Q: How does a binder cover a leucine-rich patch ringed by acidic side chains, shielding the oily surface without stranding the charges? That is the problem posed by this MmcQ/YjbR family DNA-binding protein from Actinomycetota.

The target is: MRLPEVTEGTFYGTAALKVRGKGFCRMWSEREYNRDDVHDSEVLVVFCEPEAKESLLDSYPEVLFSTPHYEGYGAMLIRLGEVDLEDLAEWLEDSYRRRAPAALLRRLDR

The starting minibinder, 90 residues long, is: SSAYIAFFRLVREFVRKVAKDPREFLEDLAEYLVLLPVQFPRNSEAFEIIKQMFEAYKALKKSSDERERKRILEKLVSKFKEFERLFAEQ

The predicted pose of the binder on its target:
């Protein structure tokens, strides 16, 4: 399903997708690559349910990861060089749903 | 529409340069491709073309040979033109 009211912007100073001013994903910049010492792929940050994070990381170890900076946080990191598009779309939709206002979610679920 | 124009210009204008050193292009390409899948139903023809472009991105990232990279980039250009034609008015 097409996600309504998605706009491009910045979120913490890097390219991001937003819904009504709330970022729901963002690209890493050189700062993040250097901070967490990850250099094998372009990286996208998405929000996730905190309780589901460990299970997702265990299920997709080549694709999904976290670093100490994100410990205990409801976000996970996607290796864009490893993900298939259908999984990426699903995780983007899940992140969108965590950030979007209830009115948009009702429209999407109708 | 302006996103697809920028994407088209990027791919077309930089094929030969990118084949020699794809690193900066890969980041820009990933950024543009991330924008597309949420705009189309997963069972749509458009989504399938975007998937093929994303597979080209992943293949380009894994390539180590300039000739191979040119071939992948030419396939990417072909898929972008296919995407463009899907929405073009004639």
């Amino acid at each position: 399903m097409r996600l309504p009211e998605v706009t491009e912007g910045t979120f913490y100073g890097t390219a991001a997708l937003k819904v009504r001013g709330k970022g729901f994903c963002r690209m890493w910049s050189e700062r993040e690559y250097n901070r967490d010492d990850v250099h094998d792929s372009e990286v996208l940050v998405v929000f996730c349910e905190p309780e589901a994070k460990e299970s997702l990381l265990d299920s997709y170890p080549e694709v999904l990861f976290s670093t100490p900076h994100y410990e205990g946080y409801g976000a996970m990191l996607i290796r864009l060089g490893e993900v298939d598009l259908e999984d990426l779309a699903e995780w983007l939709e899940d992140s969108y749903r965590r950030r979007a206002p209830a009115a948009l979610l009702r429209r999407l679920d109708r | 529409s302006s996103a697809y124009i920028a994407f088209f210009r990027l791919v077309r204008e930089f094929v030969r340069k990118v084949a020699k050193d794809p690193r900066e292009f890969l980041e820009d390409l990933a950024e543009y491709l991330v924008l597309l899948p949420v705009q189309f139903p997963r069972n749509s023809e458009a989504f399938e073309i975007i998937k093929q472009m994303f597979e080209a991105y992943k293949a380009l990232k894994k390539s180590s040979d300039e000739r191979e990279r040119k071939r992948i980039l030419e396939k990417l250009v072909s898929k972008f033109k296919e995407f463009e034609r899907l929405f073009a008015e004639q």

A: Every structure here, and every verdict on whether binding rises, falls or holds, is computed rather than measured. Edited residues belong to the binder, and the partners they touch belong to the target.

Q: Binder R9 has no steady partner, and L26 grazes target E42. R9->A + L26->N would impair recognition. True?

A: True, predicted recognition suffers badly. Neither replacement engages the target, and binder A30 loses target E42. Direct contacts explain little; asparagine may unsettle helix 2.

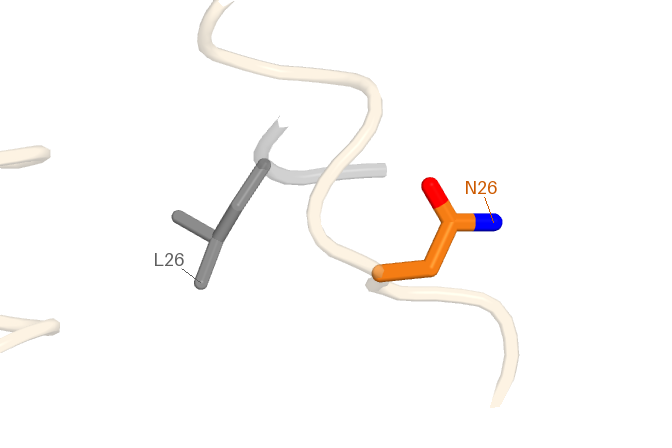
L26->N, with the old binder overlaid on the new pose; old side chains are gray, new ones orange, and target residues, none close enough here, blue. The close-ups each come from a single predicted structure, whose polar contacts are dashed; some don't hold up in repeat predictions, and the text doesn't count them.

Q: A3 has no lasting contact, and Q39 brushes target R2. How do you rate A3->L + Q39->A?

A: Harmful to predicted binding. L3 just reaches target E8, and A39 still brushes R2. Such faint contacts leave the cause unclear.

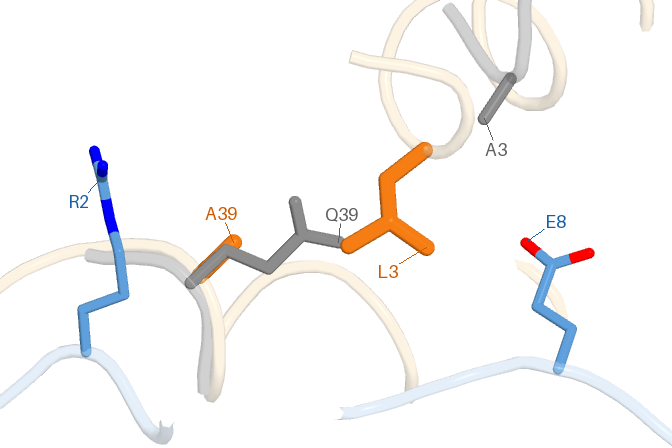
Q39->A and A3->L with target R2 and E8.

Q: R42 meets target A89 and E90 and pairs with E93, while F54 covers L80, V83, L85 and L88. Is R42->P + F54->H a stronger binder?

A: No, it is predicted to be weaker. P42 has no steady partner, and H54 keeps only L85. Losing the salt bridge, the packing or both could be responsible.

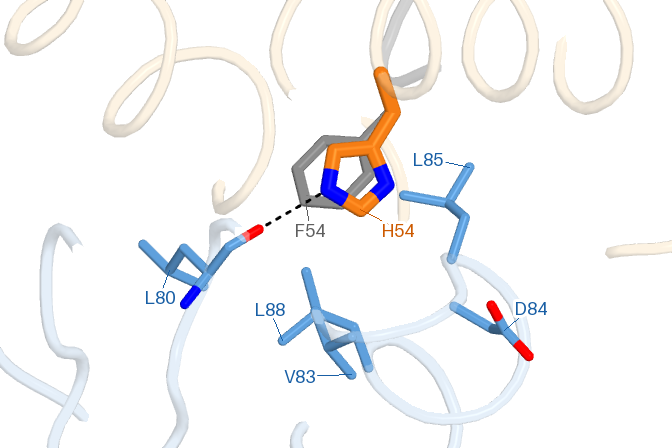
F54->H with target L80, V83, L85 and L88.

Q: V34 rests on target L44. In which direction does V34->R + R42->K, which also replaces the partner of E93, push binding?

A: Steeply downward in the prediction, with no reliable pose. Burying arginine's charge among leucines is a plausible cause.

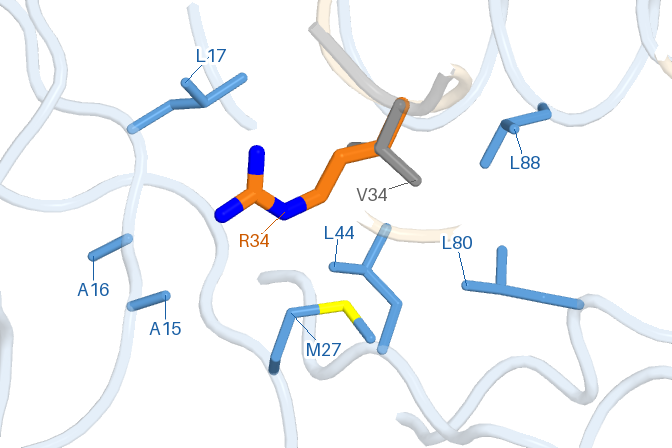
V34->R with target L17, M27, L44, L80 and L88.

Q: E27 skims target M27, W28 and E42, and A30 sits against E42. Would you expect E27->L + A30->N to destabilise the complex?

A: Yes, the modelled complex is greatly destabilised. L27 holds nothing, while N30 hydrogen-bonds to target E42 and touches L80, both of which binder Y57 loses. The larger residue at 30 may displace the tyrosine.

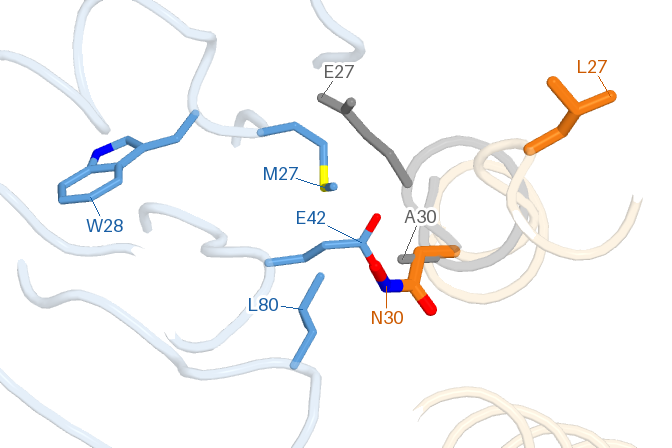
A30->N and E27->L with target M27, W28, E42 and L80.

Q: L35 lies against target E8 and L17, and Q39 near R2. L35->Q + Q39->D would impair recognition. True?

A: True, and severely, by prediction. No dependable pose emerges, so contacts cannot explain it. Extra negative charge may suit this acidic target poorly.

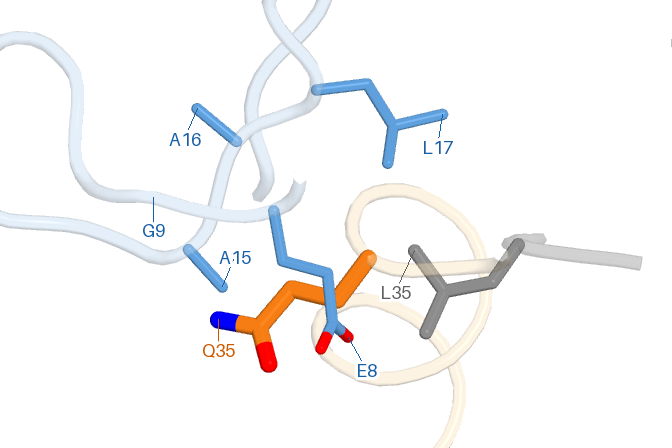
L35->Q, overlaid on the earlier pose, with target E8, A15 and L17.

Q: F47 covers target L85, E86 and A89, and R42 bridges to E93. What is your rating of R42->Y + F47->L?

A: Very harmful, the prediction says. Y42 turns to target M1, and L47 scarcely reaches L85. Together they probably loosen the hold on the target helix.

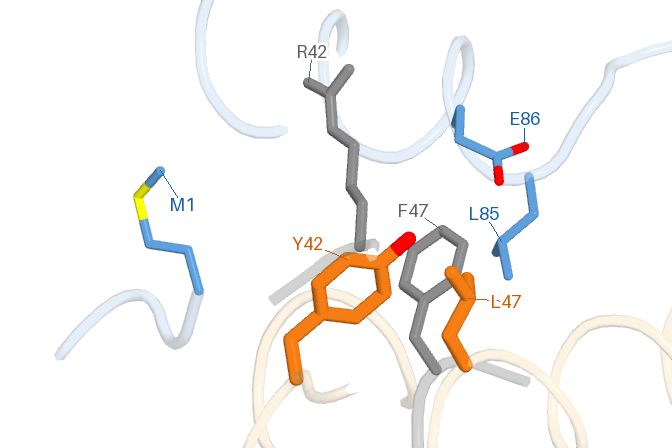
R42->Y and F47->L with target M1, L85 and E86, the old binder overlaid on the new pose.

Q: V34 touches target L44, while K58 lies on G81 and hydrogen-bonds to the V83 backbone. Does V34->M + K58->L bind more strongly than the best design so far?

A: No, it is computed to be far weaker, with no trustworthy placement. Methionine may crowd the interface, and leucine's side chain cannot donate lysine's hydrogen bond.

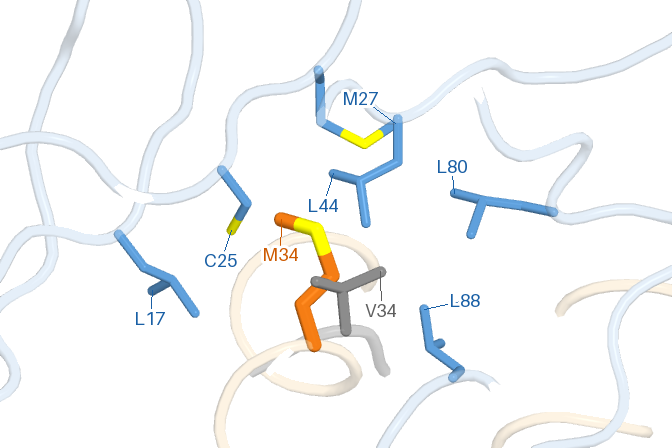
V34->M with target L17, C25, M27, L44, L80 and L88.

Q: P37 contacts target L85. K61 bonds to the D40 backbone, touches S41 and G81, and pairs with E42. Which way does P37->K + K61->S move binding?

A: Far downward in the model, and the pose is uncertain. The pair plausibly removes a charge from the acidic rim and puts one on oily surface.

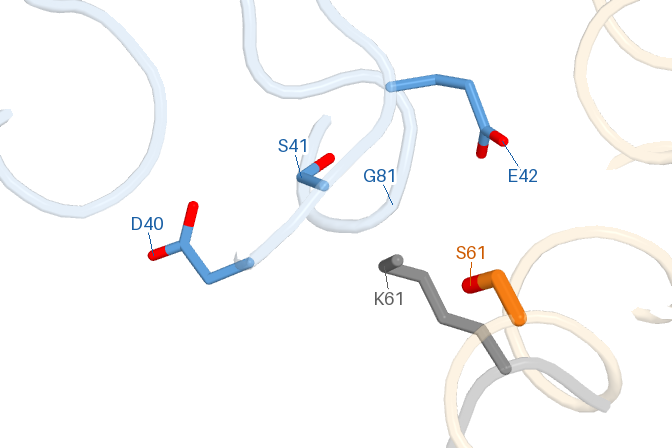
K61->S with target D40, S41, E42 and G81.

Q: P37 leans on target L85, and V38 touches L3 and L92, with a backbone hydrogen bond to L3. Would P37->A + V38->A destabilise the complex?

A: No, it is predicted to be stabilised, and both edits carry forward. A37 lightly touches target L85, L88, A89 and L92, and A38 keeps the backbone bond. Binder V34 gains target L92, and binder K62 pairs with E82. Replacing proline may let helix 2 settle better, though neither edit is isolated.

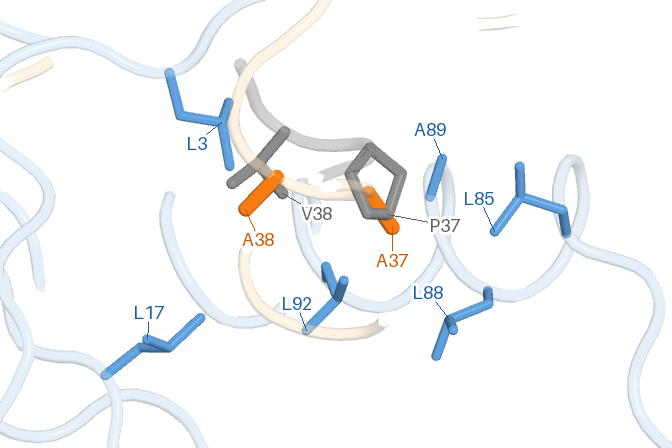
V38->A and P37->A with target L3, L85, L88, A89 and L92.

Q: E27 now grazes target M27, Y33 and E42, and F40 grazes M1 and R2. E27->S + F40->Y would impair recognition. True?

A: Not true; predicted recognition improves, making this the best design so far. S27 only brushes E42, and Y40 has no steady partner. Removing a negative charge near E42 may ease repulsion, but no new contact explains the gain.

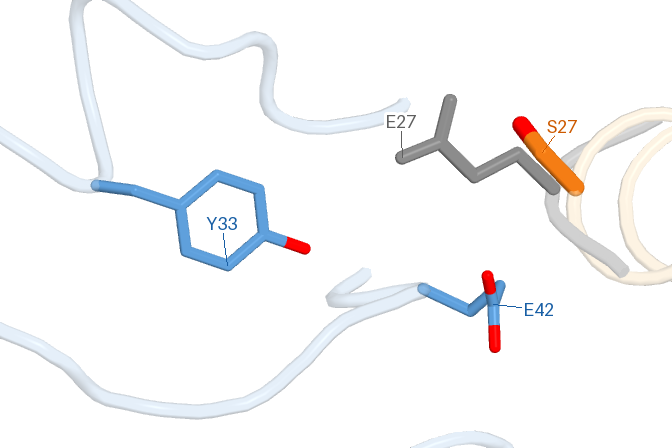
E27->S with target Y33 and E42.

Q: Q39 now hydrogen-bonds to target R2, and F54 covers V83, L85 and L88. How does Q39->A + F54->H rate?

A: Most likely neutral, by prediction, so it is not kept. A39 loses the bond, while H54 keeps V83 and L85 and bonds to the L80 backbone. Binder A37 settles onto target L85 and L88, perhaps compensating.

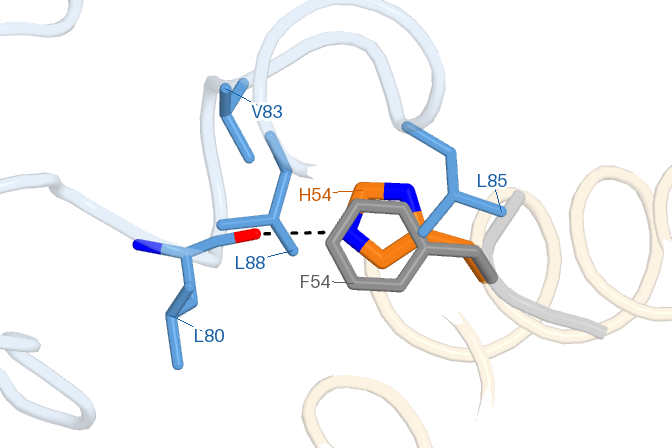
F54->H with target L80, V83, L85 and L88.

Q: L26 skims target E42, and A38 bonds to the L3 backbone. Is L26->H + A38->K a stronger candidate?

A: No, its modelled binding is much weaker. H26 holds nothing, and K38 bonds to target M1 and pairs with E93. The binder shifts, pulling its A30, E31 and V34 off target E42, A15 and L44. Accommodating lysine may cost helix 2 its seat.

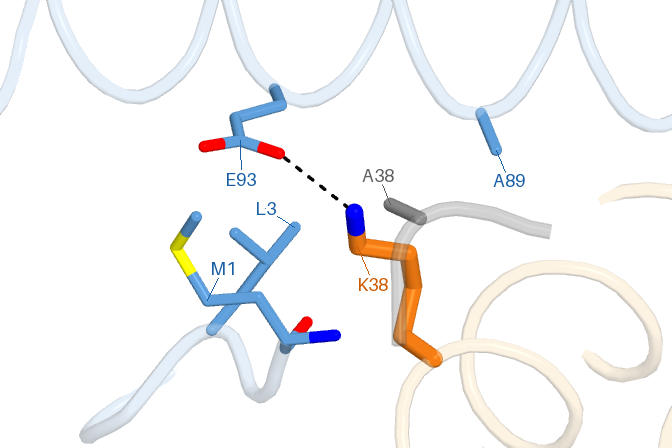
A38->K with target M1, L3, A89 and E93, the old binder overlaid on the new pose.

Q: Q39 bonds to target R2, and K58 now pairs with D84 besides meeting G81 and V83. Where does Q39->E + K58->M send binding?

A: Sharply downward, as computed. E39 makes a backbone bond with R2, but M58 retains only G81, and binder K62 loses target E82. Methionine mimics lysine's stalk without its charged tip, which this rim probably needs; the added acid may also hurt.

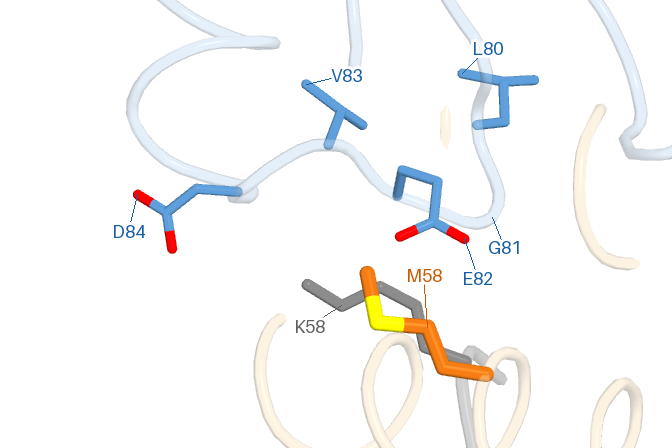
K58->M with target G81, E82, V83 and D84.

Q: E31 rests on target A15 and M27, and Q39 engages R2. Should E31->D + Q39->R destabilise the complex?

A: No, predicted stability stays about the same, and neither edit is kept. D31 retains A15, and R39 bonds to the target V6 backbone, apparently a fair exchange.

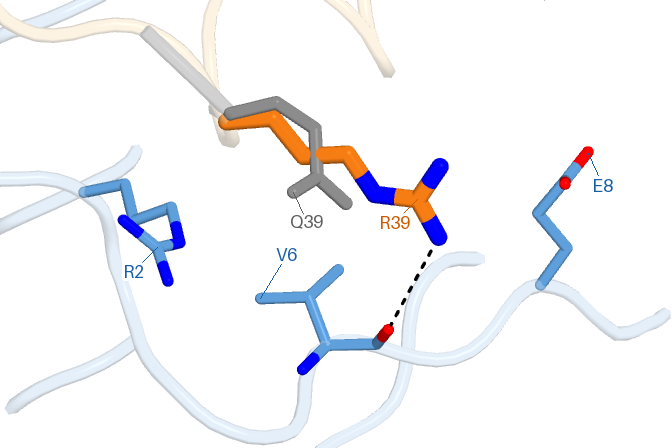
Q39->R with target R2, V6 and E8.

Q: L35 touches target E8 and L17, and A38 holds the L3 backbone. L35->V + A38->V would impair recognition. True?

A: Not true; modelled recognition holds steady, and the best design so far stands. V35 loses L17, while V38 keeps the bond and regains packing on L3 and L92. These may cancel, or alanine at 38 may never have been important.

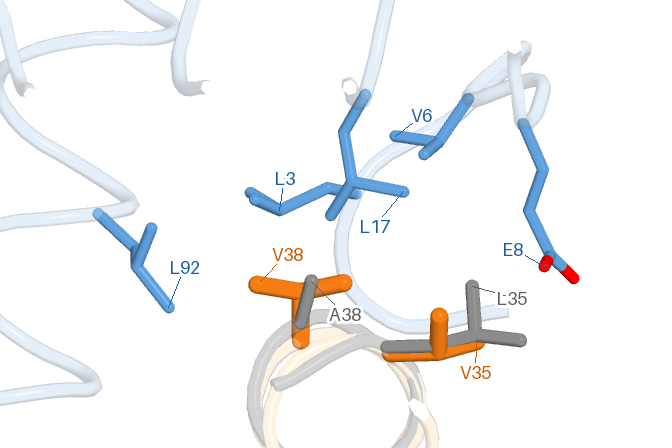
A38->V and L35->V with target L3, E8, L17 and L92.

Q: Y40 lacks a steady partner, whereas F47 spans target L85, E86 and A89. How would you rate Y40->Q + F47->Y?

A: Harmful, according to the prediction. Q40 brushes R2, Y47 keeps only L85, and binder I50 loses L85. The added hydroxyl may fit poorly against the target helix.

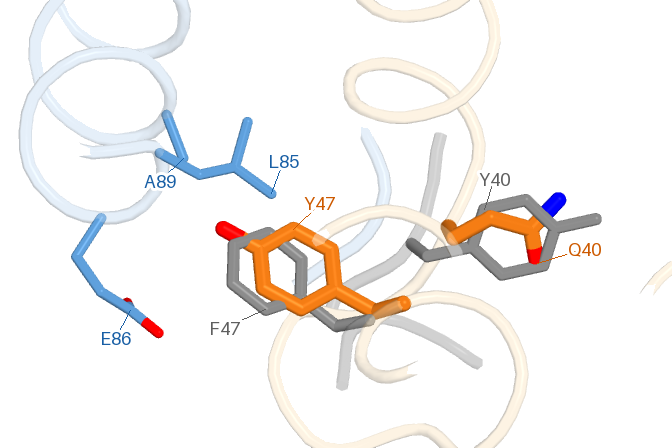
F47->Y and Y40->Q with target L85, E86 and A89.

Q: Y57 hydrogen-bonds to target E42 and covers L80 and G81, while K58 engages G81, V83 and D84. Is Y57->L + K58->R stronger?

A: No, it is predicted to be far weaker, with no convincing pose. Leucine lacks tyrosine's ring and hydroxyl, and arginine may not fit where lysine does; either could matter.

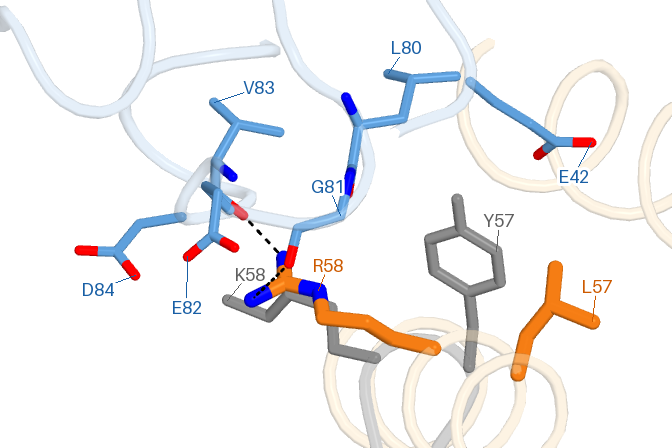
K58->R and Y57->L with target E42, L80, G81, V83 and D84.

Q: L35 meets target E8 and L17, and R42 now lies on A89 and E90. In which direction does L35->N + R42->K push binding?

A: Nowhere; predicted binding stays put, and the edits are dropped. N35 keeps both partners and hydrogen-bonds to E8, while K42 skims E86, A89 and E90. This tolerance suggests that V34->R was the main trouble in the earlier candidate containing K42.

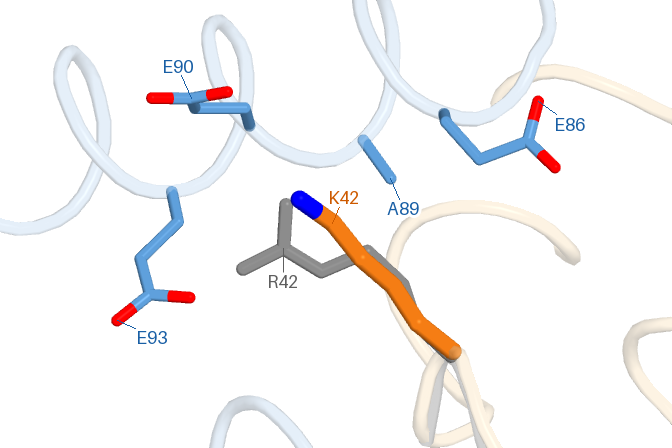
R42->K with target E86, A89, E90 and E93.

Q: Which design is best overall?

A: The one carrying E27->S + P37->A + V38->A + F40->Y, predicted to bind far better than the start, with a confidently modelled interface.

Its sequence is: SSAYIAFFRLVREFVRKVAKDPREFLSDLAEYLVLLAAQYPRNSEAFEIIKQMFEAYKALKKSSDERERKRILEKLVSKFKEFERLFAEQ

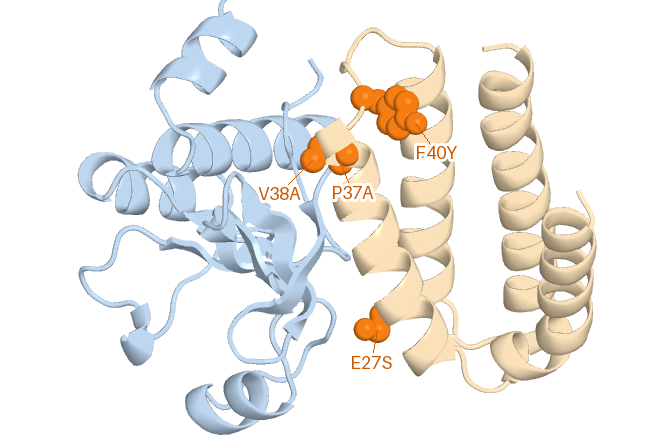
The final complex, target pale blue and binder pale orange, with side chains that differ from the start as orange spheres.

Q: What does this target want from a binder?

A: The predictions favor compact nonpolar residues on helix 2: alanine at 30 and 37, valine at 34, and alanine or valine at 38, whose backbone bonds to target L3. On helix 3, binder F47, I50 and F54 cover target L85, with histidine apparently tolerable at 54. At the acidic rim they favor binder Y57 bonding to target E42, and lysines at 51, 58, 61 and 62 pairing with target E86, D84, D40/E42 and E82, respectively.

Binder positions 31, 35, 39 and 42 accept some variation. Candidates fare worse in the predictions with long or charged residues at 34, 37 or 38, an acid at 39, proline or tyrosine at 42, or replacements for A30, F47, Y57, K58 or K61. Because the edits come in pairs, each single-position preference remains an inference.